I'll start with the target, YhcF, a DNA-binding transcriptional regulator of the GntR family from Bacillaceae; the chain shown may be one domain of it. Nothing here was measured: the structures and the effects on binding are all computed.

The target's sequence: MTPSFNDDQTIYRQIAHGIENQILGHVFNAEDKLPSLREQALELEVNINTITKSYNVLLDEELIEKRRGLGFFVTSTAYQAILSKRRRQFFETVVPRIKKDMSLLQIETEELVKALIHEQEK

The starting binder, a 93-residue minibinder: PEDLLRFFERALREIRRAVRRLERSDSSGRRRKRRYARRFLRRFRRALRRFRRAIRRGYDSNRSDRLEFRFALLSLPRLLRRFLRAFHHHHHQ

Computed backbone of the complex, before any changes:
């Protein structure tokens, strides 16, 4: 069994996450048409079945909708739904993990704040 | 990919120049254009940082990294086309 088999199973989730990021980044806005399944498969260089799985995730979460004969479109609620989900995940999962690590490493809150304000992305 | 990065960095500089020109024009009718242009500049800079990061990680090393690179690459021209369409429209009042 090869790593590519496991990568295929996770790749469709990565693609869905990537499209969500494009919506959060305003690459796609409400009512915008997404690439067709075929176009997306070509652009991302992945199997069309993988794209189909990714779009089904987005459809199930009502982040996109299929319009008969026209393709897939970003819903009016998508941006806020994604934003709310990602903020909830951040505060419920990421922040507690950071606090646990800070305790273990004896990092004070002020030390972290200074690093966040002073450290610039390079 | 480094040629594409240089192209988009040049595009960013041109957008910044256009924004500065709008800020100097100081008419009340251009206030909305200035807000739009500043928001777009933030979005494009963020997208460009993601593209630069994807290049640094080795965009061809595995499927996951290659996919991140493809998303970053595809996002930049879509944002740029949207700006150019909207900026041209706002410029004509």
């Amino acid at each position: 069994m090869t790593p590519s088999f496991n990568d295929d199973q996770t790749i469709y989730r990565q693609i869905a996450h990537g499209i969500e990021n494009q919506i959060l980044g305003h690459v796609f806005n409400a009512e915008d048409k997404l690439p067709s399944l075929r176009e997306q498969a070509l652009e991302l260089e992945v199997n069309i079945n993988t794209i189909t799985k990714s779009y089904n995730v987005l459809l199930d979460e009502e982040l996109i909708e299929k319009r008969r004969g026209l393709g897939f479109f970003v819903t009016s609620t998508a941006y806020q739904a994604i934003l709310s989900k990602r903020r909830r995940q951040f505060f419920e999962t990421v922040v507690p993990r950071i606090k646990k690590d800070m305790s273990l490493l004896q990092i004070e809150t002020e030390e972290l704040v200074k690093a966040l304000i002073h450290e610039q992305e390079k | 990919p480094e040629d594409l990065l240089r192209f988009f960095e040049r595009a960013l500089r041109e957008i910044r120049r256009a924004v500065r020109r709008l800020e100097r024009s100081d008419s009340s009718g251009r206030r909305r254009k200035r807000r739009y242009a500043r928001r777009f500049l933030r979005r494009f800079r963020r997208a460009l940082r993601r593209f630069r990061r994807a290049i640094r990680r080795g965009y061809d090393s595995n499927r996951s990294d290659r996919l991140e690179f493809r998303f970053a690459l595809l996002s930049l021209p879509r944002l740029l086309r949207r700006f150019l369409r909207a900026f041209h429209h706002h410029h004509h009042q």

In the predicted complex, the binder's third helix did most of the work. Its L67 and F71 lay against a greasy stretch of target helix around I11, I15, I19 and L44. At one end, R63 paired with the target's D8, while S64 and E68 hydrogen-bonded to Q14. R70 bridged to E45 and bonded to the backbone of E43, and L74 sat against E43. Further along, S75 bonded to Q22, R78 and L79 covered the loop at V27 and F28, and R82 reached D32 and the backbone of V27. From the second helix, only R43 touched the target, at H26. This was our first current lead, and each design below was compared with the lead of its moment.

The first design carried L67Y+L79V. Its predicted affinity stood far below that of the current lead, so the lead stayed. L67 had nestled among the target's I11, Q14, I15 and L44, and L79 had covered V27. With both swapped, the model could not settle on a placement. Tyrosine is bulkier and more polar than leucine, which may have suited that greasy patch poorly, but the pair can't be separated.

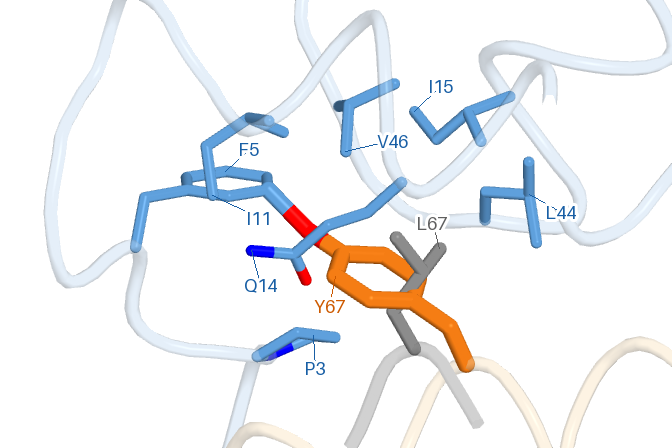
L67Y on the binder, old side chain in gray and new one in orange, with target residues including I11, Q14, I15 and L44 in blue. Here and below, any dashes link polar atoms that lie close in one sampled model; the discussion ignores those that don't recur across predictions.

Next came F71I+R78Q+L79F: a large predicted loss of affinity, and no change of lead. F71 had spanned the target's I15, G18, I19, Q22 and L44, while R78 and L79 covered the loop. No trustworthy pose came back. Isoleucine is smaller than phenylalanine and perhaps filled less of that surface, though three swaps were in play.

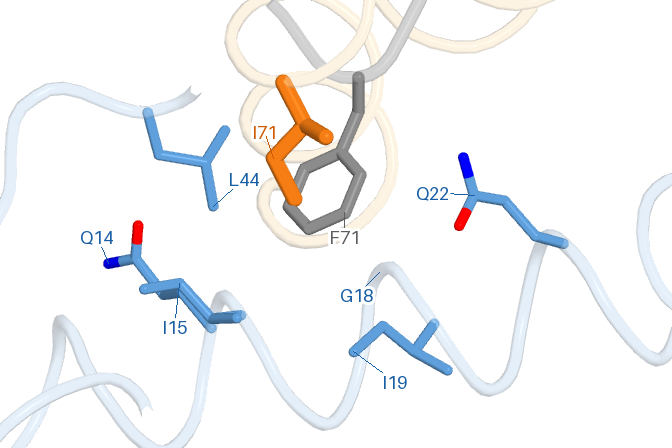
F71I on the binder, with the target's I15, G18, I19, Q22 and L44.

Then we had R63Q+R78K. As far as binding the target goes, this pair was predicted to be detrimental, and it was set aside. K78 still covered V27 and F28, as the arginine had. Q63 kept its contact with I11 but, being uncharged, lost the salt bridge to D8. That was the visible difference; whether it caused the drop, the contacts can't say.

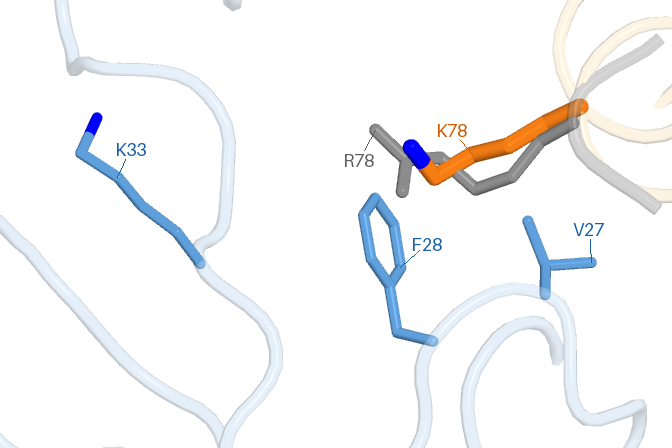
R78K on the binder, with the target's V27, F28 and K33.

The next design was R43K+R56K+S75M. Of the two, the current lead was predicted to be the better binder, by a wide margin. R43 had rested on H26, R56 had no steady contact, and S75 had bonded to Q22 and touched V27. The variant's placement was too uncertain to read. Methionine lacks serine's hydroxyl, so the bond to Q22 was probably forfeited, but that is only one of three swaps.

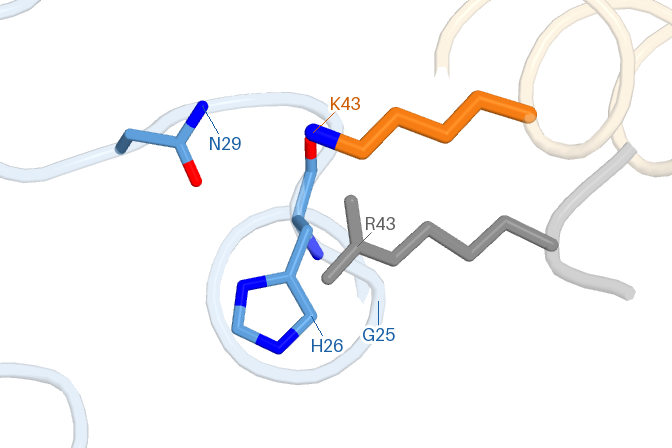
R43K on the binder, with the target's G25, H26 and N29.

With E68K+R82Y, predicted affinity stood far below the current lead's, and the lead held. E68 had bonded to Q14; R82 had paired with D32 and bonded to the backbone of V27. The model lost its grip on the complex. Tyrosine has no positive charge to offer D32, a likely part of the cost, with E68K's share unknown.

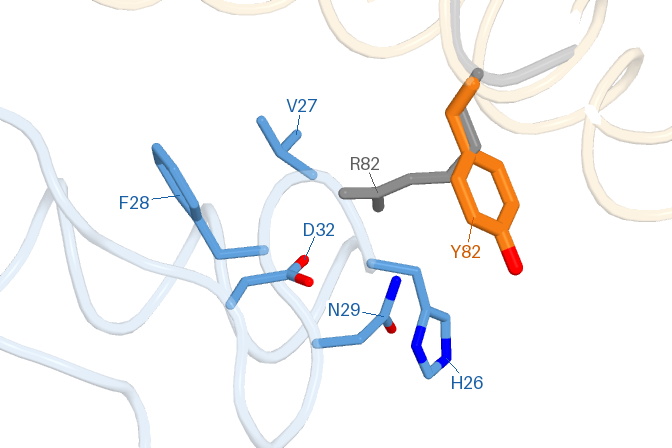
R82Y on the binder, with target residues including V27, F28 and D32.

R78W+R82N followed, with a large predicted loss of affinity, and it was not carried forward. R78 had covered V27 and F28, next to R82's contacts with V27 and D32. Again no reliable pose emerged. Asparagine, like tyrosine, is uncharged and could not replace the salt bridge to D32; what tryptophan did on its own is unknown.

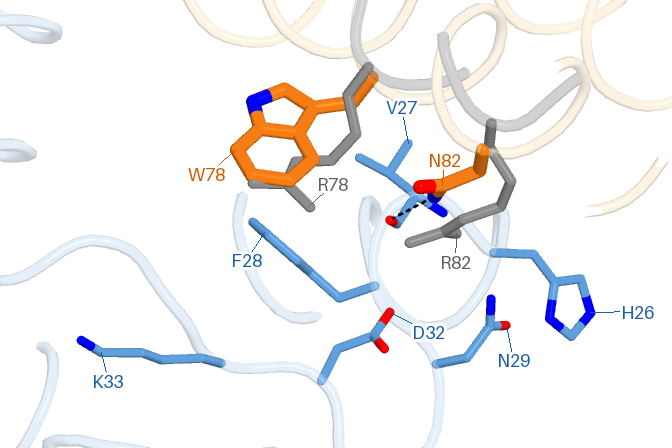
R78W and R82N on the binder, with target residues including V27, F28 and D32.

Same region, different pair: R78Y+L79Q. For binding this target, the prediction was strongly detrimental, and the lead remained. Both original residues had lain on the loop, R78 on V27 and F28, L79 on V27. The variant could not be placed with confidence. Glutamine put a polar group where leucine had been greasy, which may have weakened the cover on V27.

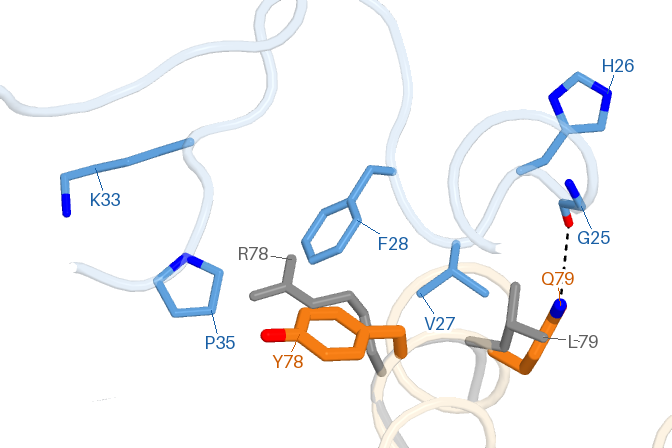
R78Y and L79Q on the binder, with target residues including V27, F28 and P35.

Then R49H+L74N+S75R. Between this variant and the current lead, the lead was predicted to bind far better. R49 had made no steady contact, L74 had sat against E43, and S75 had bonded to Q22 and touched V27. Those contacts could not be traced in the variant. Arginine is much larger than serine and may have crowded the site, but no single swap can be blamed.

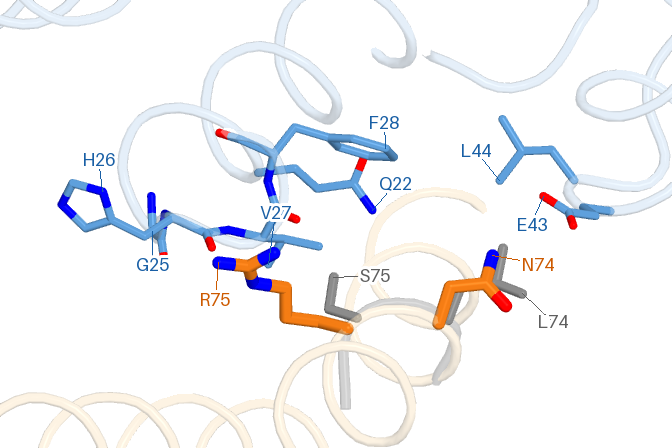
L74N and S75R on the binder, laid onto the earlier design's pose, with target residues including Q22, V27 and E43.

For R66G+F71A, predicted affinity came out far below the current lead's, and the swaps were dropped. R66 had only grazed E45, whereas F71 had covered I15, G18, I19, Q22 and L44. The model offered no dependable pose. Alanine is far smaller than phenylalanine and probably left much of that surface uncovered, though glycine at 66 may have mattered too.

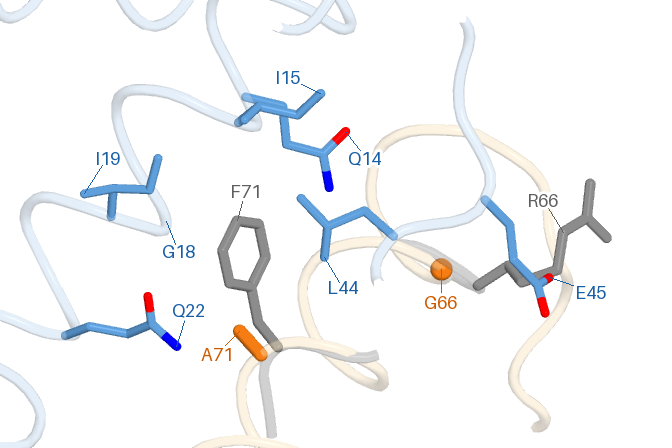
R66G and F71A on the binder, laid onto the earlier design's pose, with target residues including I15, I19, L44 and E45.

The design R43K+E68T+R78Y gave another large predicted loss in affinity, and the lead stood. It altered the contacts with H26, with Q14, and with V27 and F28 all at once. With no confident placement to inspect, the contacts don't tell us which swap did the harm.

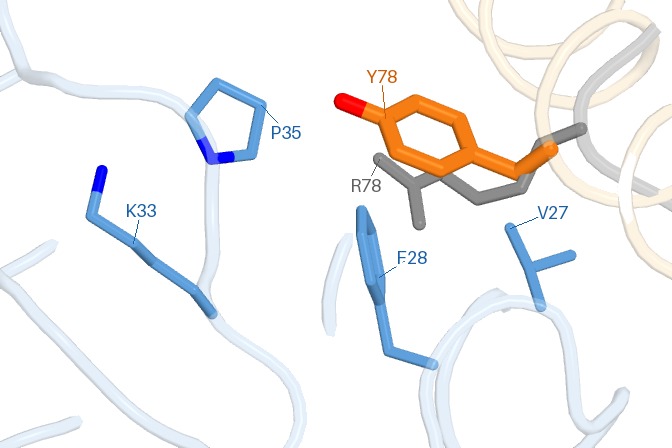
R78Y on the binder, with the target's V27, F28, K33 and P35.

R63K+F71L came next. As far as binding the target goes, it was predicted to be strongly detrimental, so it went no further. This time there were contacts to read. K63 still touched I11 but lost the salt bridge to D8. L71 kept L44, and its backbone bonded to Q22, but it let go of I15, G18 and I19. R78 gained bonds to Q22 and Q40, while E68 lost Q14 and R82 lost the backbone of V27. Leucine's smaller size may explain the thinner cover at 71.

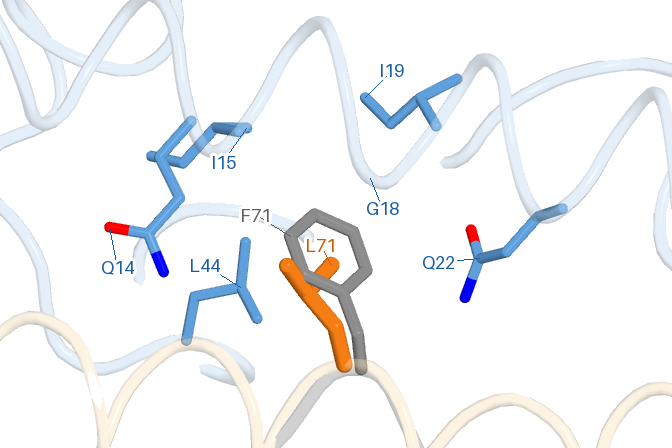
F71L on the binder, with target residues including I15, G18, I19 and L44.

On to F71M+L74Q+R82K. Of this variant and the current lead, the variant was predicted to be the better binder, and it became the new lead. M71 held I15, G18, I19 and L44, and its backbone bonded to Q22. Q74 bonded to Q22, Q40 and E43, where leucine had only touched E43. K82 kept the salt bridge to D32 and bonded to the backbones of H26 and V27. R70 gave up its bond to the backbone of E43 but now packed against E45. Glutamine's polar end probably suited its polar neighbors, yet the three swaps came together and share the credit.

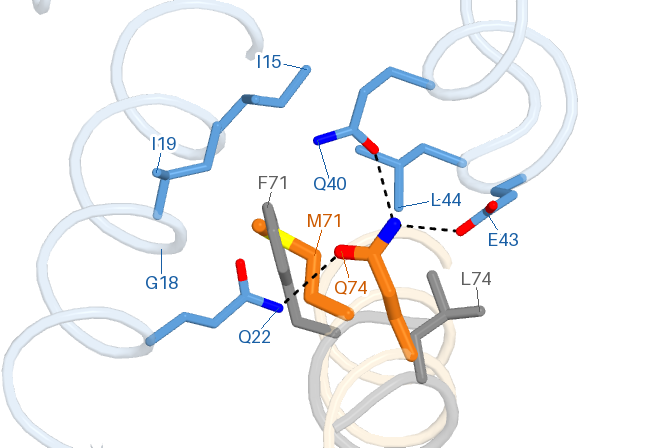
F71M and L74Q on the binder, with target residues including I15, I19, Q22, Q40 and E43.

On that lead we placed R43S+P77R. Predicted affinity stood above that of the current lead, so both swaps were kept. S43 traded the contact with H26 for a bond to the backbone of G25, and R39 now covered H26. R78 gained a salt bridge to D32 and a bond to the backbone of V27. M71's backbone bond to Q22 and K82's bond at H26 were lost. Small serine may have left room for R39, but R77 touched nothing steadily, and its share is unclear.

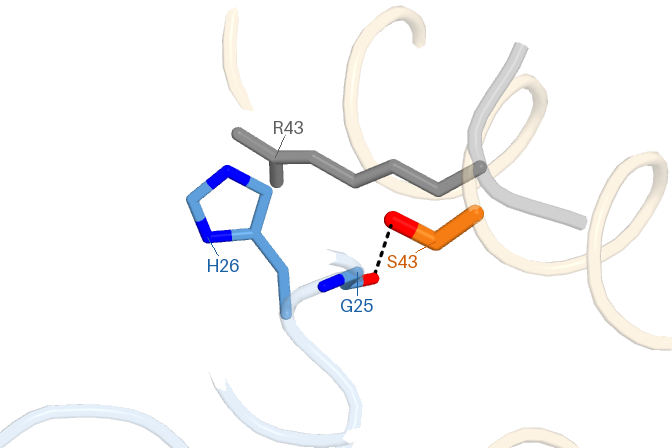
R43S on the binder, with the target's G25 and H26.

Next, R63P+L67I+H90Y: predicted affinity at parity, so the lead was unchanged. P63 lost the salt bridge to D8 and the contact with D7, and merely brushed I11. I67 held I11, Q14 and I15, exchanging L44 for V46. Residue 90 had no steady contact either way. Isoleucine is as greasy as leucine, which may be why it was tolerated; the contacts don't show what offset the loss at 63.

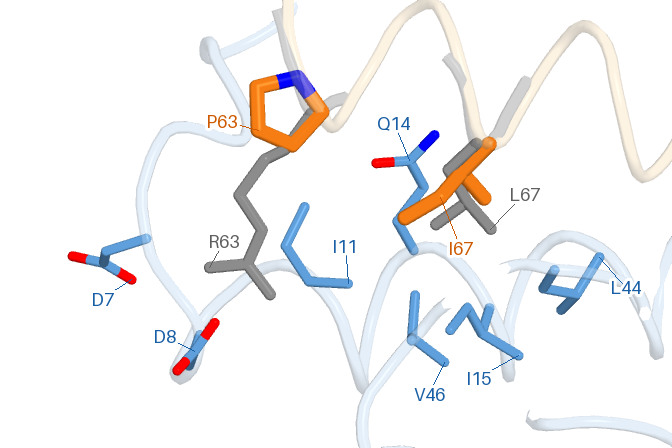
R63P and L67I on the binder, with target residues including D8, I11, Q14, L44 and V46.

S43Y+E68L+Q74E was, as far as binding the target goes, predicted to be neutral, and it was not adopted. Y43 lay on H26 in place of R39 and lost the bond to G25. L68 lost its bond to Q14, S64's backbone let go of Q14 too, and L67 left I11. Meanwhile E74 kept its bonds to Q22 and Q40, M71's backbone bonded to Q22 again, and R77 paired with E43. Gains and losses may simply have balanced.

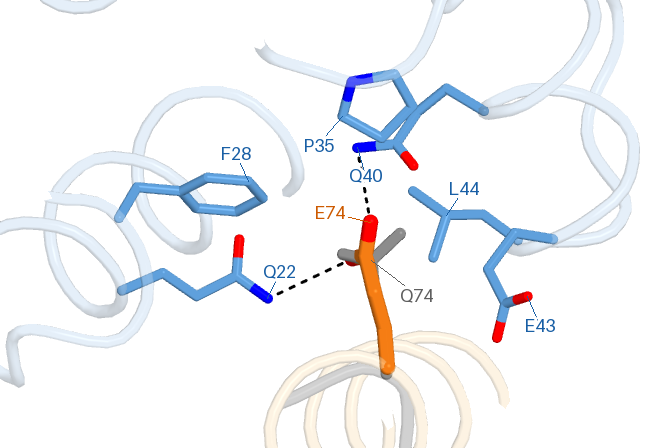
Q74E on the binder, with target residues including Q22, Q40 and E43.

Then R63Y+E68K+L79E. The better binder of the two was predicted to be the current lead, by a large margin. Y63 kept I11 but lost D7 and D8; K68 lost Q14; E79 only skimmed H26 and V27. R39 left H26, S64's backbone left Q14, and M71 left I15. New bonds from R46 to the backbone of G25 and from K82 to that of H26 evidently didn't compensate. A charged glutamate is a poor stand-in for greasy leucine, though the drop can't be pinned on it alone.

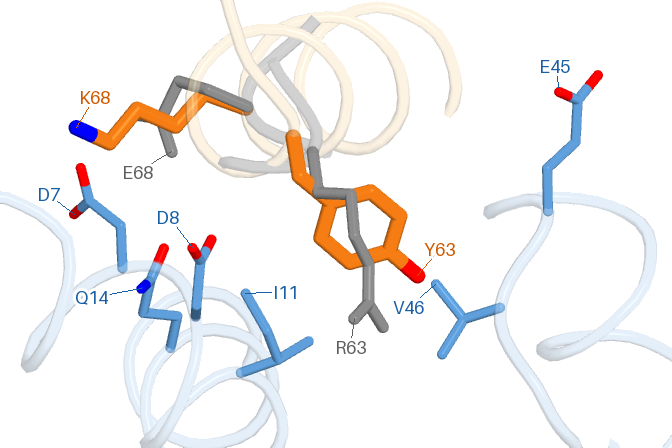
R63Y and E68K on the binder, with target residues including D8, I11 and Q14.

With S43A+L67I+R78Y, predicted affinity stood level with the current lead's, and the lead was retained. A43 rested on H26, and I67 held I11 and Q14 while picking up V46. Y78 still covered V27 and F28 but lost its salt bridge to D32 and its bond to the backbone of V27. R46 newly reached G25, and M71's backbone bonded to Q22. K82 still paired with D32, which may have softened the loss of charge at 78.

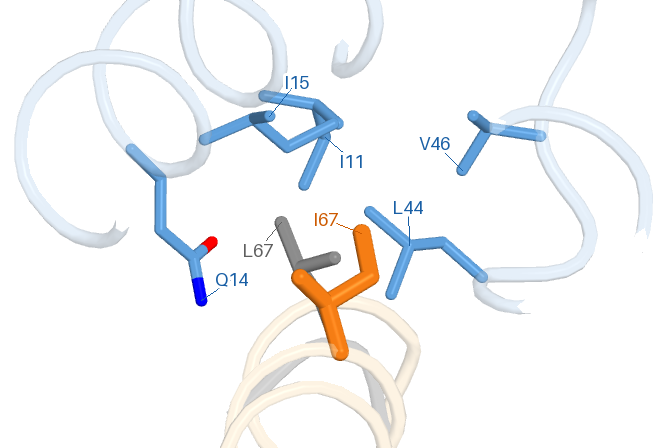
L67I on the binder, with the target's I11, Q14, I15, L44 and V46.

L67V+S75P brought a predicted loss of affinity, a plain one, and was left behind. V67 kept I11, Q14 and I15 but not L44. P75 still touched Q22 and V27 without the hydrogen bond to Q22. Valine is smaller than leucine and proline has no hydroxyl, so either swap could have contributed.

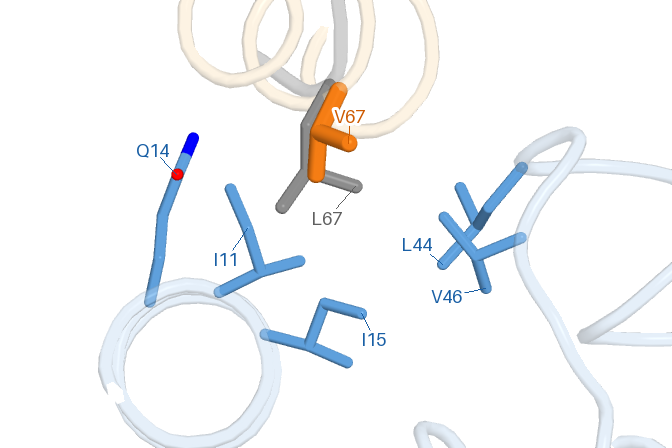
L67V on the binder, with the target's I11, Q14, I15, L44 and V46.

That left the lead carrying F71M, L74Q, R82K, R43S and P77R as the best predicted binder overall: PEDLLRFFERALREIRRAVRRLERSDSSGRRRKRRYARRFLRSFRRALRRFRRAIRRGYDSNRSDRLEFRMALQSLRRLLRKFLRAFHHHHHQ

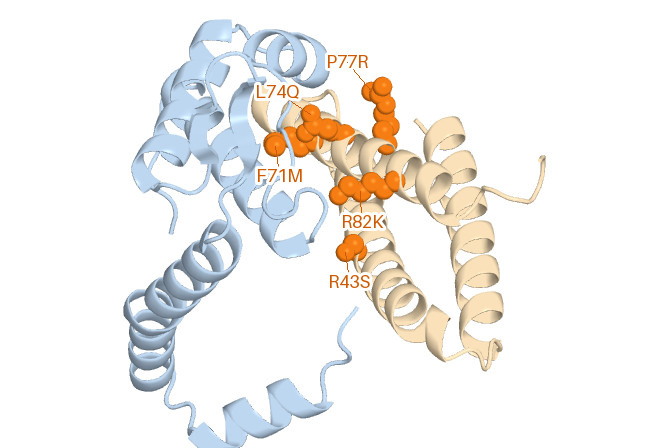
The whole final complex, target in pale blue and binder in pale orange, with the side chains that differ from the start as orange spheres.

So what does this target seem to want? The predictions favor a greasy center on the third helix. At 67, leucine served and isoleucine was tolerated, while the designs with valine or tyrosine fell. At 71, methionine sat in a winning set, while those with isoleucine, leucine or alanine lost badly. Leucine at 79 is worth keeping: every design that replaced it dropped sharply, always with other swaps alongside.

Around that center, the predictions favor polar partners. Glutamine at 74 suits Q22, Q40 and E43, and glutamate held level. Serine at 75 bonds to Q22, and no design that replaced it did well. At 82, keep a positive charge for D32: lysine worked in company, while tyrosine and asparagine came with large losses. Arginine at 78 is the safer choice, although tyrosine passed once in the later lead. R70 and S64 were never varied, so their contacts with E43, E45 and Q14 are simply worth preserving.

Elsewhere there is more freedom. Serine at 43 came with a gain, and alanine and tyrosine held level, but both designs with lysine there fell. The salt bridge from 63 to D8 looks useful rather than essential, since a design without it held level. Likewise, E68 could become leucine without a net loss, but lysine there appeared only in designs that failed badly. Above all, avoid shrinking the greasy center or putting polar or charged groups at 79. Most swaps traveled together, so treat these as leanings, not rules.